Design review of a minibinder against MazF

An arginine that follows two lysines along one strand is the most distinctive residue of this site, completing a run of positive charge. The target is the mRNA interferase MazF from an unclassified Candidatus Kentron, and the binder has 90 residues. All structures here are modelled, so every effect on binding is a prediction, not a measurement.

Target sequence: MPSMTTQPGKSGTKKVDEKYHLMSFSNFLIILFRIFRESDYNFGDVVLVGFPVTDLQTVKKRPAVAISRKTYQQNRPDVISMAVTSRIRQPLATGEAMLKDWQVAGLARPSVLNPLIATLAQKRIVKVMGRLSVADMAVLDVLIQTIFGNSLHE

Starting binder: MKDEELLQLLKENGLDVEYDEDDDGDYAIYIGGKFQAALFGSPDDPDLKELTIFDSDDDEVIAAVFFKDATEEDLKEMAKEIAELIKELE

Modelled complex:
Amino acid sequence: MPSMTTQPGKSGTKKVDEKYHLMSFSNFLIILFRIFRESDYNFGDVVLVGFPVTDLQTVKKRPAVAISRKTYQQNRPDVISMAVTSRIRQPLATGEAMLKDWQVAGLARPSVLNPLIATLAQKRIVKVMGRLSVADMAVLDVLIQTIFGNSLHE
Amino acid sequence: MKDEELLQLLKENGLDVEYDEDDDGDYAIYIGGKFQAALFGSPDDPDLKELTIFDSDDDEVIAAVFFKDATEEDLKEMAKEIAELIKELE
């Protein structure tokens, strides 16, 4: 359909795809149509993914943290991620870690890192929700080191 | 919580909105049979919220609505505009 810009603030369109511009009301409402999916993810980015569990199709989405490096992702169609869950057990299950700054990370609820780790097609990522705080990034670093073995440990 | 308030207002404006969440926090916000939505924060501004609307089949983003410091009246106006947009896209 044709573009319907009523109060254009700025035009940021690409040639192939229709992009709607900023619609601004007295209370600062912006509607942006985006057609392109993000394809660059950093370690510690919080993303919304369709996690392939089983079944015919993945309908629900879940938060996850990208744990693979950009250099890994650049020549691959996938990203390695760790699940995030708002199901908080007391005590936490082995391998889980509490996120301190869940709100600034883009999560809607208190959440924990869950060591459900998967290699996912990048197309399964809907969007970046946010990024772990510095403190929670350190928690993730420790968790990864704790969970994965290496040749130095007996 | 403002997230639930916005979803309820979308329903009041005639959208077939359904929220489904399991015990692990996996969720979907359905808007009719064609669309889903999710609410996001912003990495660069913790007070900025984004409601992203995407296609249920391929997860392509169709629209995003950004708001900050929304009052109840702001949410009502947003819900009306979003509902009009969705009905036009259906």
């Amino acid at each position: 359909m044709p573009s319907m810009t009523t109060q254009p603030g700025k035009s940021g369109t690409k040639k192939v795809d229709e992009k709607y511009h900023l619609m601004s009301f007295s209370n600062f409402l912006i509607i942006l149509f985006r057609i392109f999916r993000e394809s660059d993810y950093n370690f510690g980015d919080v993303v919304l993914v369709g996690f392939p569990v089983t079944d015919l199709q993945t309908v629900k989405k879940r938060p996850a943290v990208a744990i693979s490096r950009k250099t890994y992702q650049q020549n691959r169609p996938d990203v390695i991620s760790m699940a995030v869950t708002s199901r908080i057990r007391q005590p936490l299950a082995t391998g889980e870690a509490m996120l301190k700054d869940w709100q600034v990370a883009g999560l809607a609820r208190p959440s924990v890192l869950n060591p459900l780790i998967a290699t996912l097609a990048q197309k399964r990522i809907v969007k970046v929700m946010g990024r772990l705080s510095v403190a929670d990034m350190a928690v993730l670093d420790v968790l990864i080191q704790t969970i994965f073995g290496n040749s130095l440990h007996e | 919580m403002k997230d639930e308030e916005l979803l309820q207002l979308l329903k009041e404006n005639g959208l077939d909105v359904e929220y489904d969440e399991d015990d692990d926090g996996d969720y979907a916000i359905y808007i009719g049979g064609k669309f889903q939505a999710a609410l996001f924060g912003s990495p660069d501004d913790p007070d900025l919220k984004e409601l992203t609307i995407f296609d249920s089949d391929d997860d392509e983003v169709i629209a995003a609505v950004f708001f900050k410091d929304a009052t109840e009246e702001d949410l009502k106006e947003m819900a009306k505009e979003i509902a009009e947009l969705i009905k036009e896209l259906e």

At the start, binder D26 pairs with that arginine, R62, while binder F40 lies against target L48, K127, V128 and M129. Mutations are always in the binder. Each variant is built on and compared with the reference, meaning the best design so far.

Under D24P, D26E and A64V, the interface is predicted to become weaker. In the reference, D24 and D26 form salt bridges with target R87 and R62, and A64 grazes target I30 and I31. The variant cannot be placed reliably, so its contacts are unknown. Proline may distort the loop, but no single mutation can be blamed.

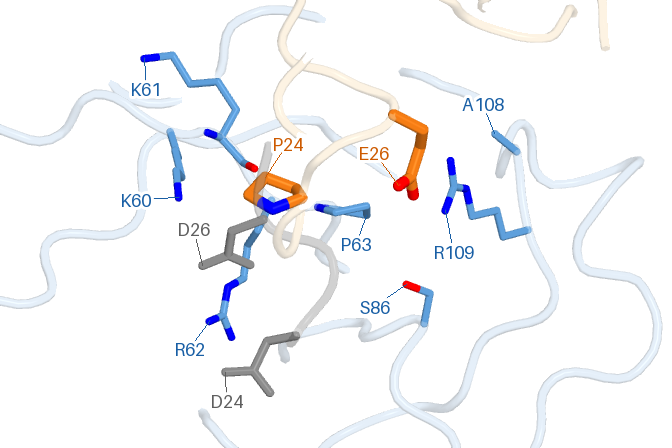
D26E and D24P laid onto the reference pose near target K60, R62 and S86, with old side chains gray, new ones orange and target residues blue. Dashes in these pictures mark polar contacts in a single prediction; only those that persist from model to model count as bonds in the text.

The F40L variant, modelled in complex with the target, is seemingly no different as a binder. The smaller side chain on strand 3 keeps target K127 and M129 but gives up L48 and V128. The pose shifts, bringing binder P43 onto target V104 and G106 while binder Y27 loses its backbone pairing with target K61. Gains and losses may cancel, and the starting design remains the reference.

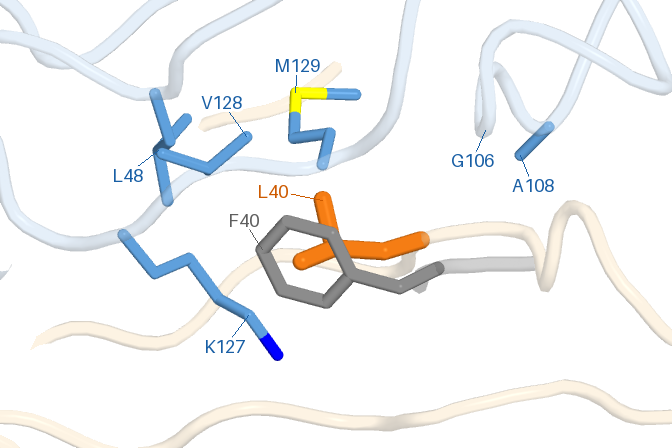
F40L beside target L48, K127, V128 and M129.

The bottom line on A38P, E50A and F54W is poorer predicted binding. Beforehand, A38 only brushes target L48, E50 pairs with target K127, and F54 rests on target V126. No dependable pose emerges afterwards. Proline within a strand, a deleted charge and a bulkier ring are all plausible causes.

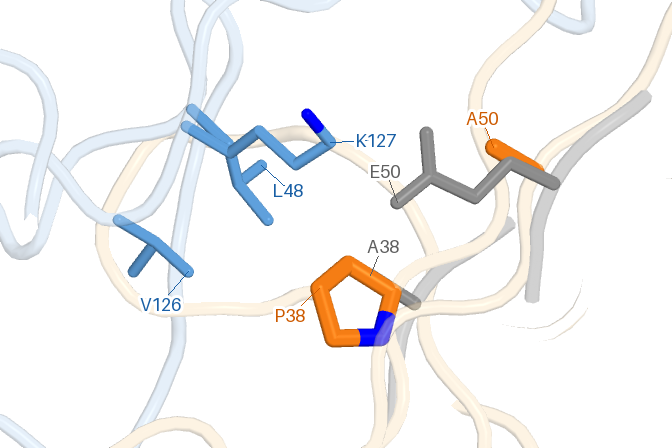
E50A and A38P laid onto the reference pose, with target L48, V126 and K127.

Following D26F, A28D and D69N, the binder is expected to bind more strongly. On strand 2, F26 trades a salt bridge with target R62 for packing across R62, P63, V84, T85 and S86. D28 keeps alanine's contact with target K60 and adds salt bridges to K60 and R62. Loop position 69 has no lasting contact in either form. The pose shifts, and binder D22 replaces D20 as a charge partner of target K60. The ring may supply surface while the new acid takes over the arginine, though neither is tested alone. All three mutations enter the reference.

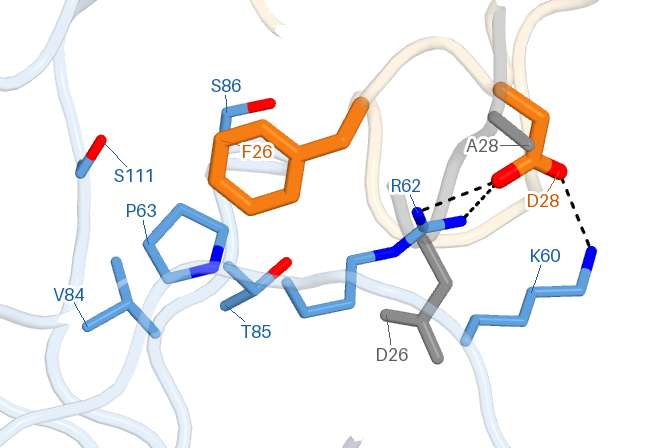
D26F and A28D with target K60, R62, P63 and V84 to S86, the old binder laid onto the new pose.

Made on this reference, the F40L variant is predicted to bind much more strongly. Leucine again keeps target K127 and M129 and releases L48. This time binder P43 and D57 gain backbone hydrogen bonds to target Q103 and R124, respectively. The same mutation was neutral earlier, which suggests that the smaller side chain helps nearby loops settle only in the altered pose. F40L is carried forward.

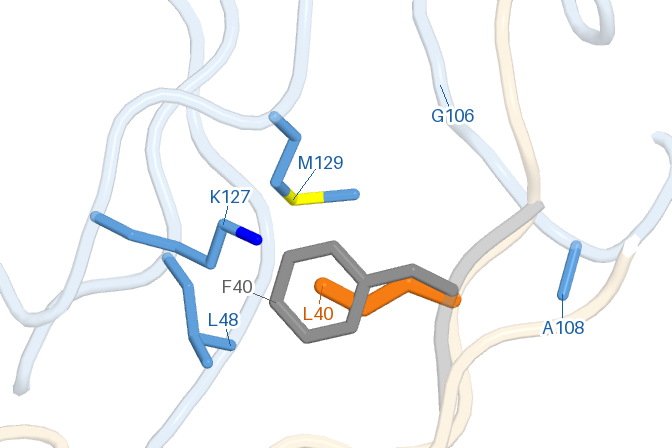
F40L among target L48, G106, K127 and M129.

The model output for D3A is severely impaired binding. D3, in helix 1, only skims target R109, and alanine makes no persistent contact. Farther away, binder D24 loses its backbone pairing with target R87, and binder S42 and P43 lose their bonds to target Q103. The local contacts do not explain so large an effect.

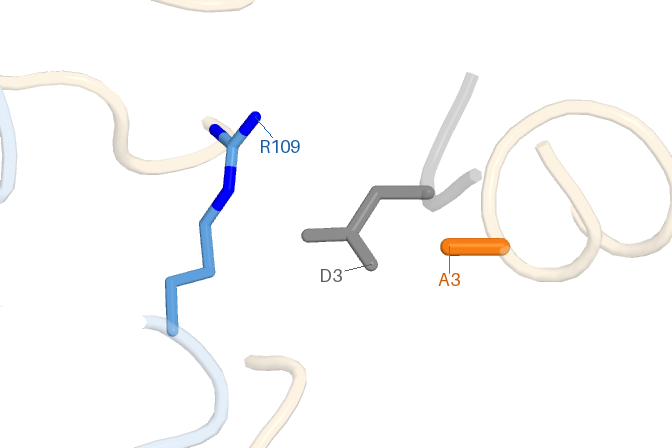
D3A and target R109.

Under P43S, the computed interface becomes weaker. The loop proline touches target V104 and G106 and makes a backbone hydrogen bond to Q103, whereas serine retains only V104. Binder D57 and D59 also let go of target R124. Proline probably offers both a nonpolar surface and a stiffness that positions the loop.

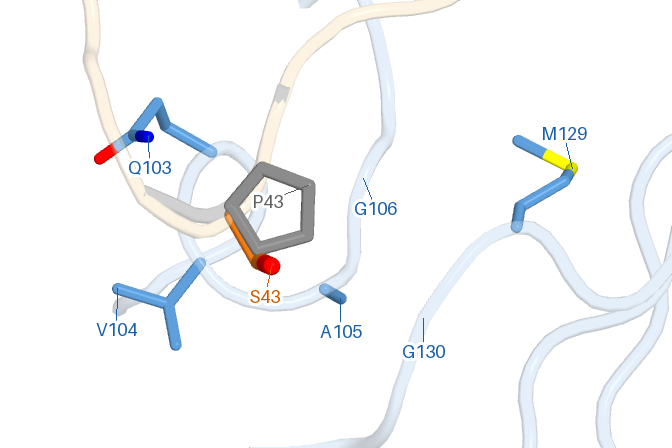
P43S near target Q103, V104 and G106.

Modelled with the target, the S42N variant seems to bind about as well as the reference. Either residue makes a backbone hydrogen bond to target Q103, which may be why the side chain matters little. Binder V61 gains contact with target I35, while binder D22 loses a bond to target R87. The mutation is not kept.

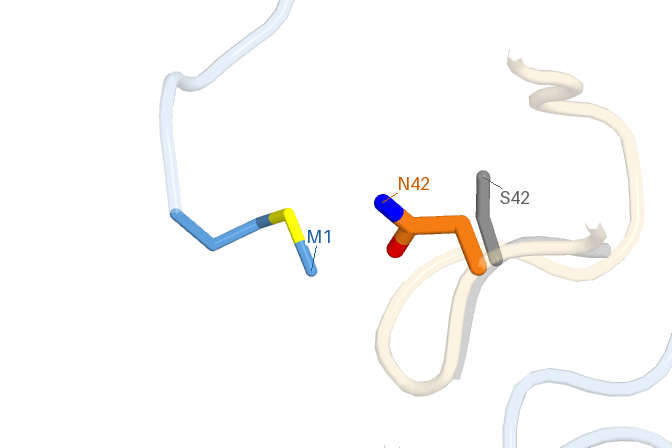
S42N shown with target M1.

For L40D, D57Y and V61T, the bottom line is far poorer predicted binding. D40 still touches target M129 but replaces packing against K127 with a salt bridge. Y57 loses the backbone bond to target R124. T61 stays on target F33 and swaps packing against V126 for a hydrogen bond to its backbone. The new polar contacts may not repay the cost of shedding water, although the mutations cannot be separated.

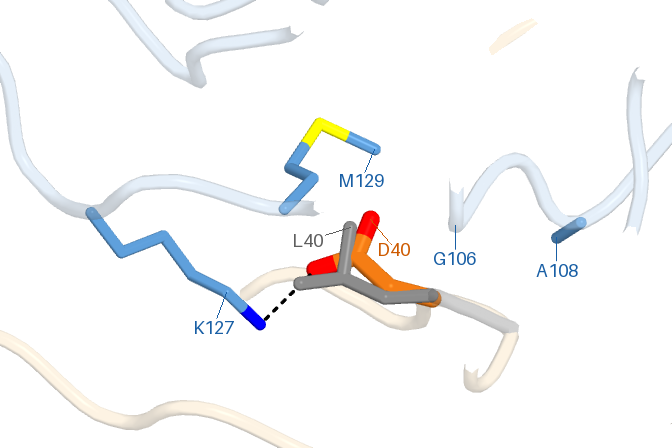
L40D with target G106, A108, K127 and M129.

Following F66N, the binder is predicted to bind far more weakly. F66, on strand 5, pairs its backbone with target L29 and lays its ring against I31. Asparagine does neither, remaining only loosely near target F28 and L29, and distant bonds to target R87 and Q103 disappear. Hydrophobic packing appears to hold this part of the strand pairing in place.

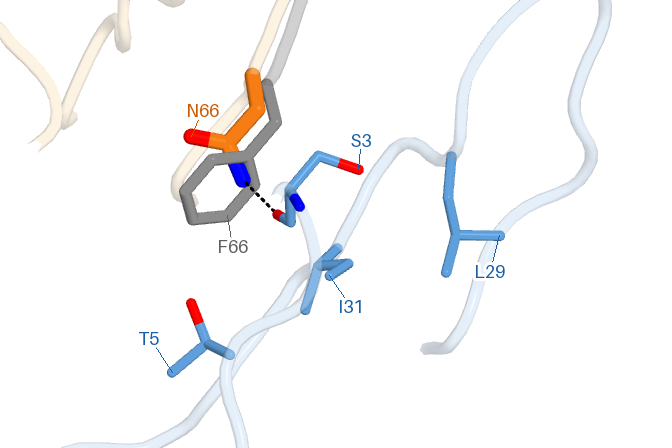
F66N beside target L29 and I31.

The V65A variant probably binds about as strongly as the reference, according to the model. Valine sits against target I30, while alanine scarcely reaches L29 and I30. Binder A63 gains contact with target L32, and some links to target R87 and R124 are lost. Side-chain bulk seems less important here than at neighbouring position 66. The reference keeps valine.

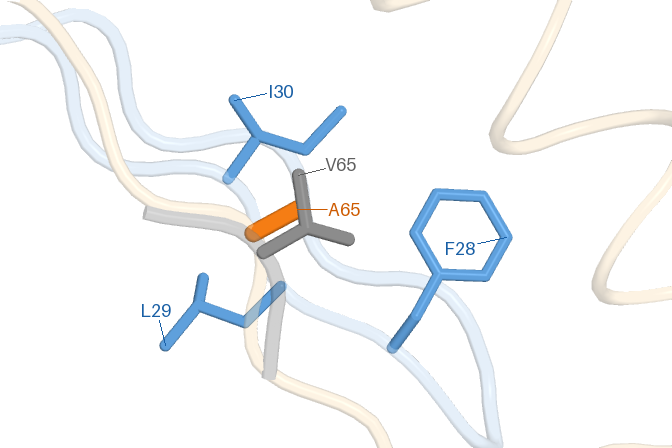
V65A opposite target F28, L29 and I30.

For D22S, F26Y and F54Y, the model gives greatly impaired binding. S22 offers hydrogen bonds to target K60 and R62 where aspartate made salt bridges, and the backbone bond to R87 goes. Y26 loses target V84, while Y54 keeps phenylalanine's contacts with target K61 and V126. Lost charge pairing is a reasonable explanation, but either added ring hydroxyl could contribute.

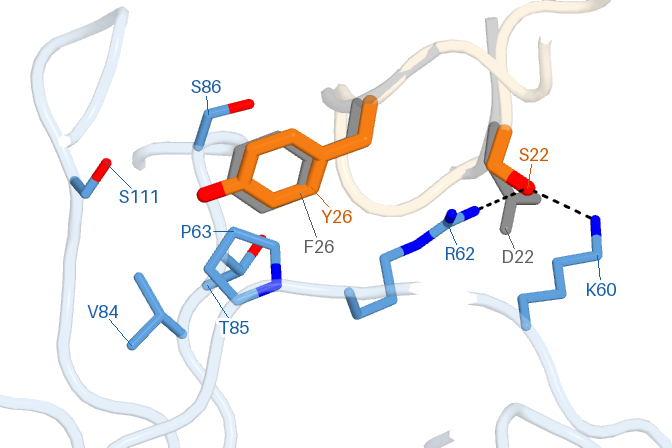
F26Y and D22S with target K60, R62, P63 and V84.

Under L40I, E77Q and E81I, the interface is expected to become much weaker. I40 still meets target K127 and M129. On helix 2, Q77 retains target F25 and F28, and I81 adds target M23 and I30 to the existing F25 contact. Elsewhere, binder D22 loses its salt bridge with target K60. The mutated positions keep their partners, so their contacts do not account for the decline.

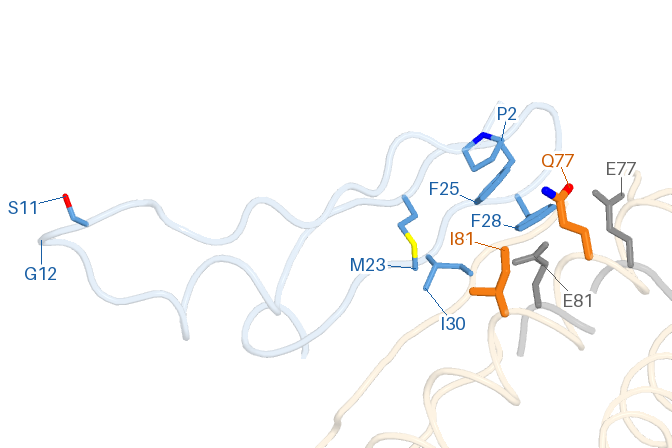
E81I and E77Q near target M23, F25, F28 and I30.

The variant with L40F, A64M and V65M, modelled in the complex, is seemingly a much weaker binder. F40 regains target L48, M64 adds target K127 to its I31 and F33 contacts, and M65 stays on target I30. Binder S42, P43 and P46, however, all lose contacts with target Q103. This fits a reversal of the earlier leucine gain, though the methionines may share responsibility.

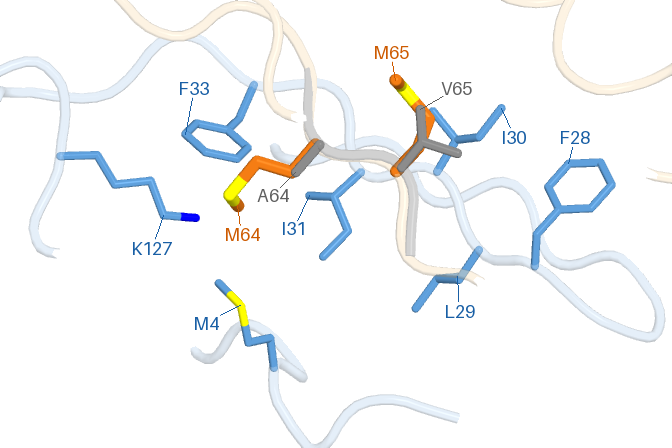
A64M and V65M with target I30, I31, F33 and K127.

The bottom line on D24Y is poorer computed binding. Tyrosine packs against target R62, A83 and T85 and preserves backbone bonds to T85 and S86, but it loses aspartate's salt bridge to R62 and backbone pairing with R87. Binder D22 also parts from target K60. Beside these basic residues, a small acid seems to suit the loop better than a large ring.

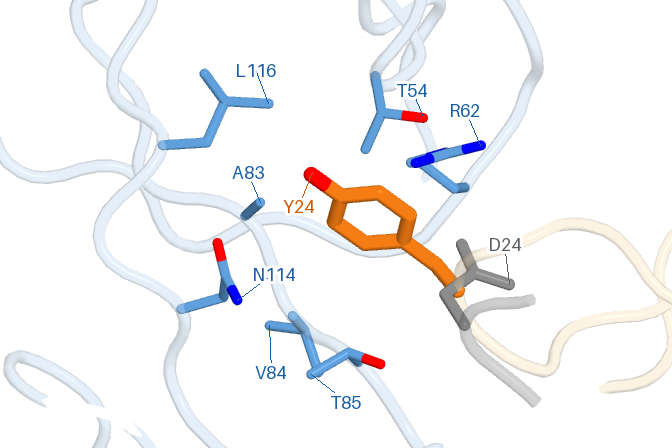
D24Y among target R62, A83, V84 and T85.

Following D59I, modelled binding is far weaker. The loop aspartate forms salt bridges with target K61 and R124 and a backbone hydrogen bond to R37. Isoleucine simply rests against target R124 and V126, and binder D57 loses its bond to R124 as well. Nonpolar contact apparently cannot replace an acid lying between positive side chains.

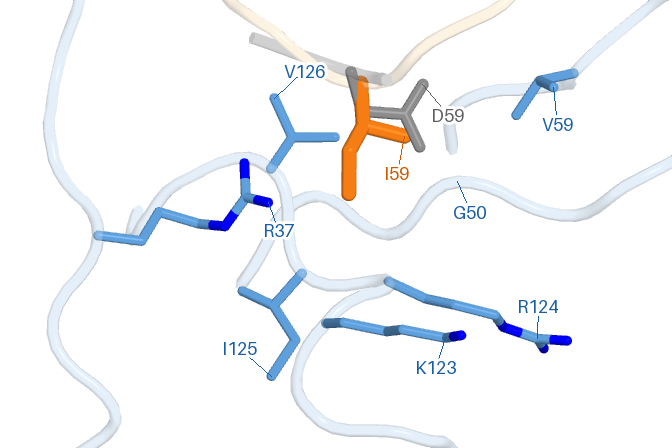
D59I near target R37, R124 and V126.

The E81N variant probably binds as strongly as before, by prediction. Asparagine preserves glutamate's contact with target F25 and adds M23, suggesting that this helix position does not need a charge. The reference is unchanged.

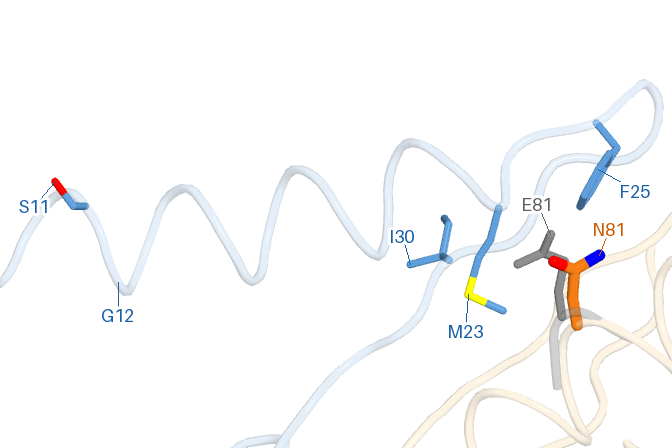
E81N beside target M23 and F25.

The best design overall carries D26F, A28D, F40L and D69N. It is predicted to bind far better than the starting binder, and its interface is modelled with confidence.

Final binder: MKDEELLQLLKENGLDVEYDEDDDGFYDIYIGGKFQAALLGSPDDPDLKELTIFDSDDDEVIAAVFFKNATEEDLKEMAKEIAELIKELE

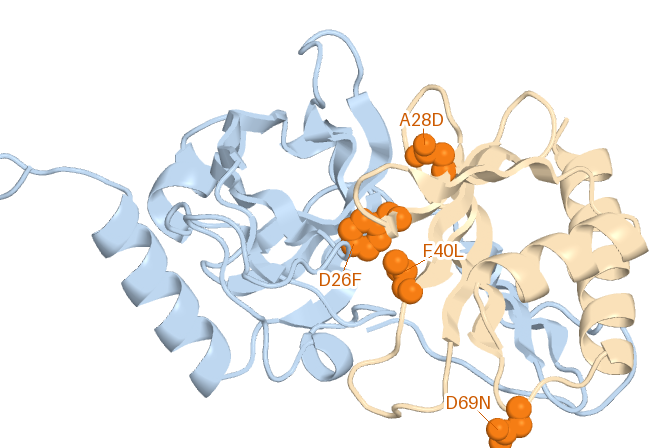
The whole final complex, with the target pale blue, the binder pale orange and side chains that differ from the start as orange spheres.

The predictions favor a binder that meets this target's positive charges with small acids: D22, D24 and D28 around target K60 and R62, and D59 between target K61 and R124. Single mutations support positions 24 and 59. The evidence for D22 and D28, and for binder F26 lying across target P63 and V84 to S86, comes only from combined changes.

They also favor particular nonpolar side chains: leucine at binder position 40 against target K127 and M129, given the other retained mutations; proline at 43 beside target Q103 to G106; and phenylalanine at 66 against target I31, where binder strand 5 pairs with target L29 to F33. Binder positions 42, 65 and 81 tolerate the single substitutions tried, while D3 is worth keeping although its role is unexplained. The predictions argue against replacing the loop acids at 24 and 59 with bulky uncharged residues, putting small polar residues at 43 or 66, or accepting extra local packing when the loops lose their hold on target K60, Q103 or R124.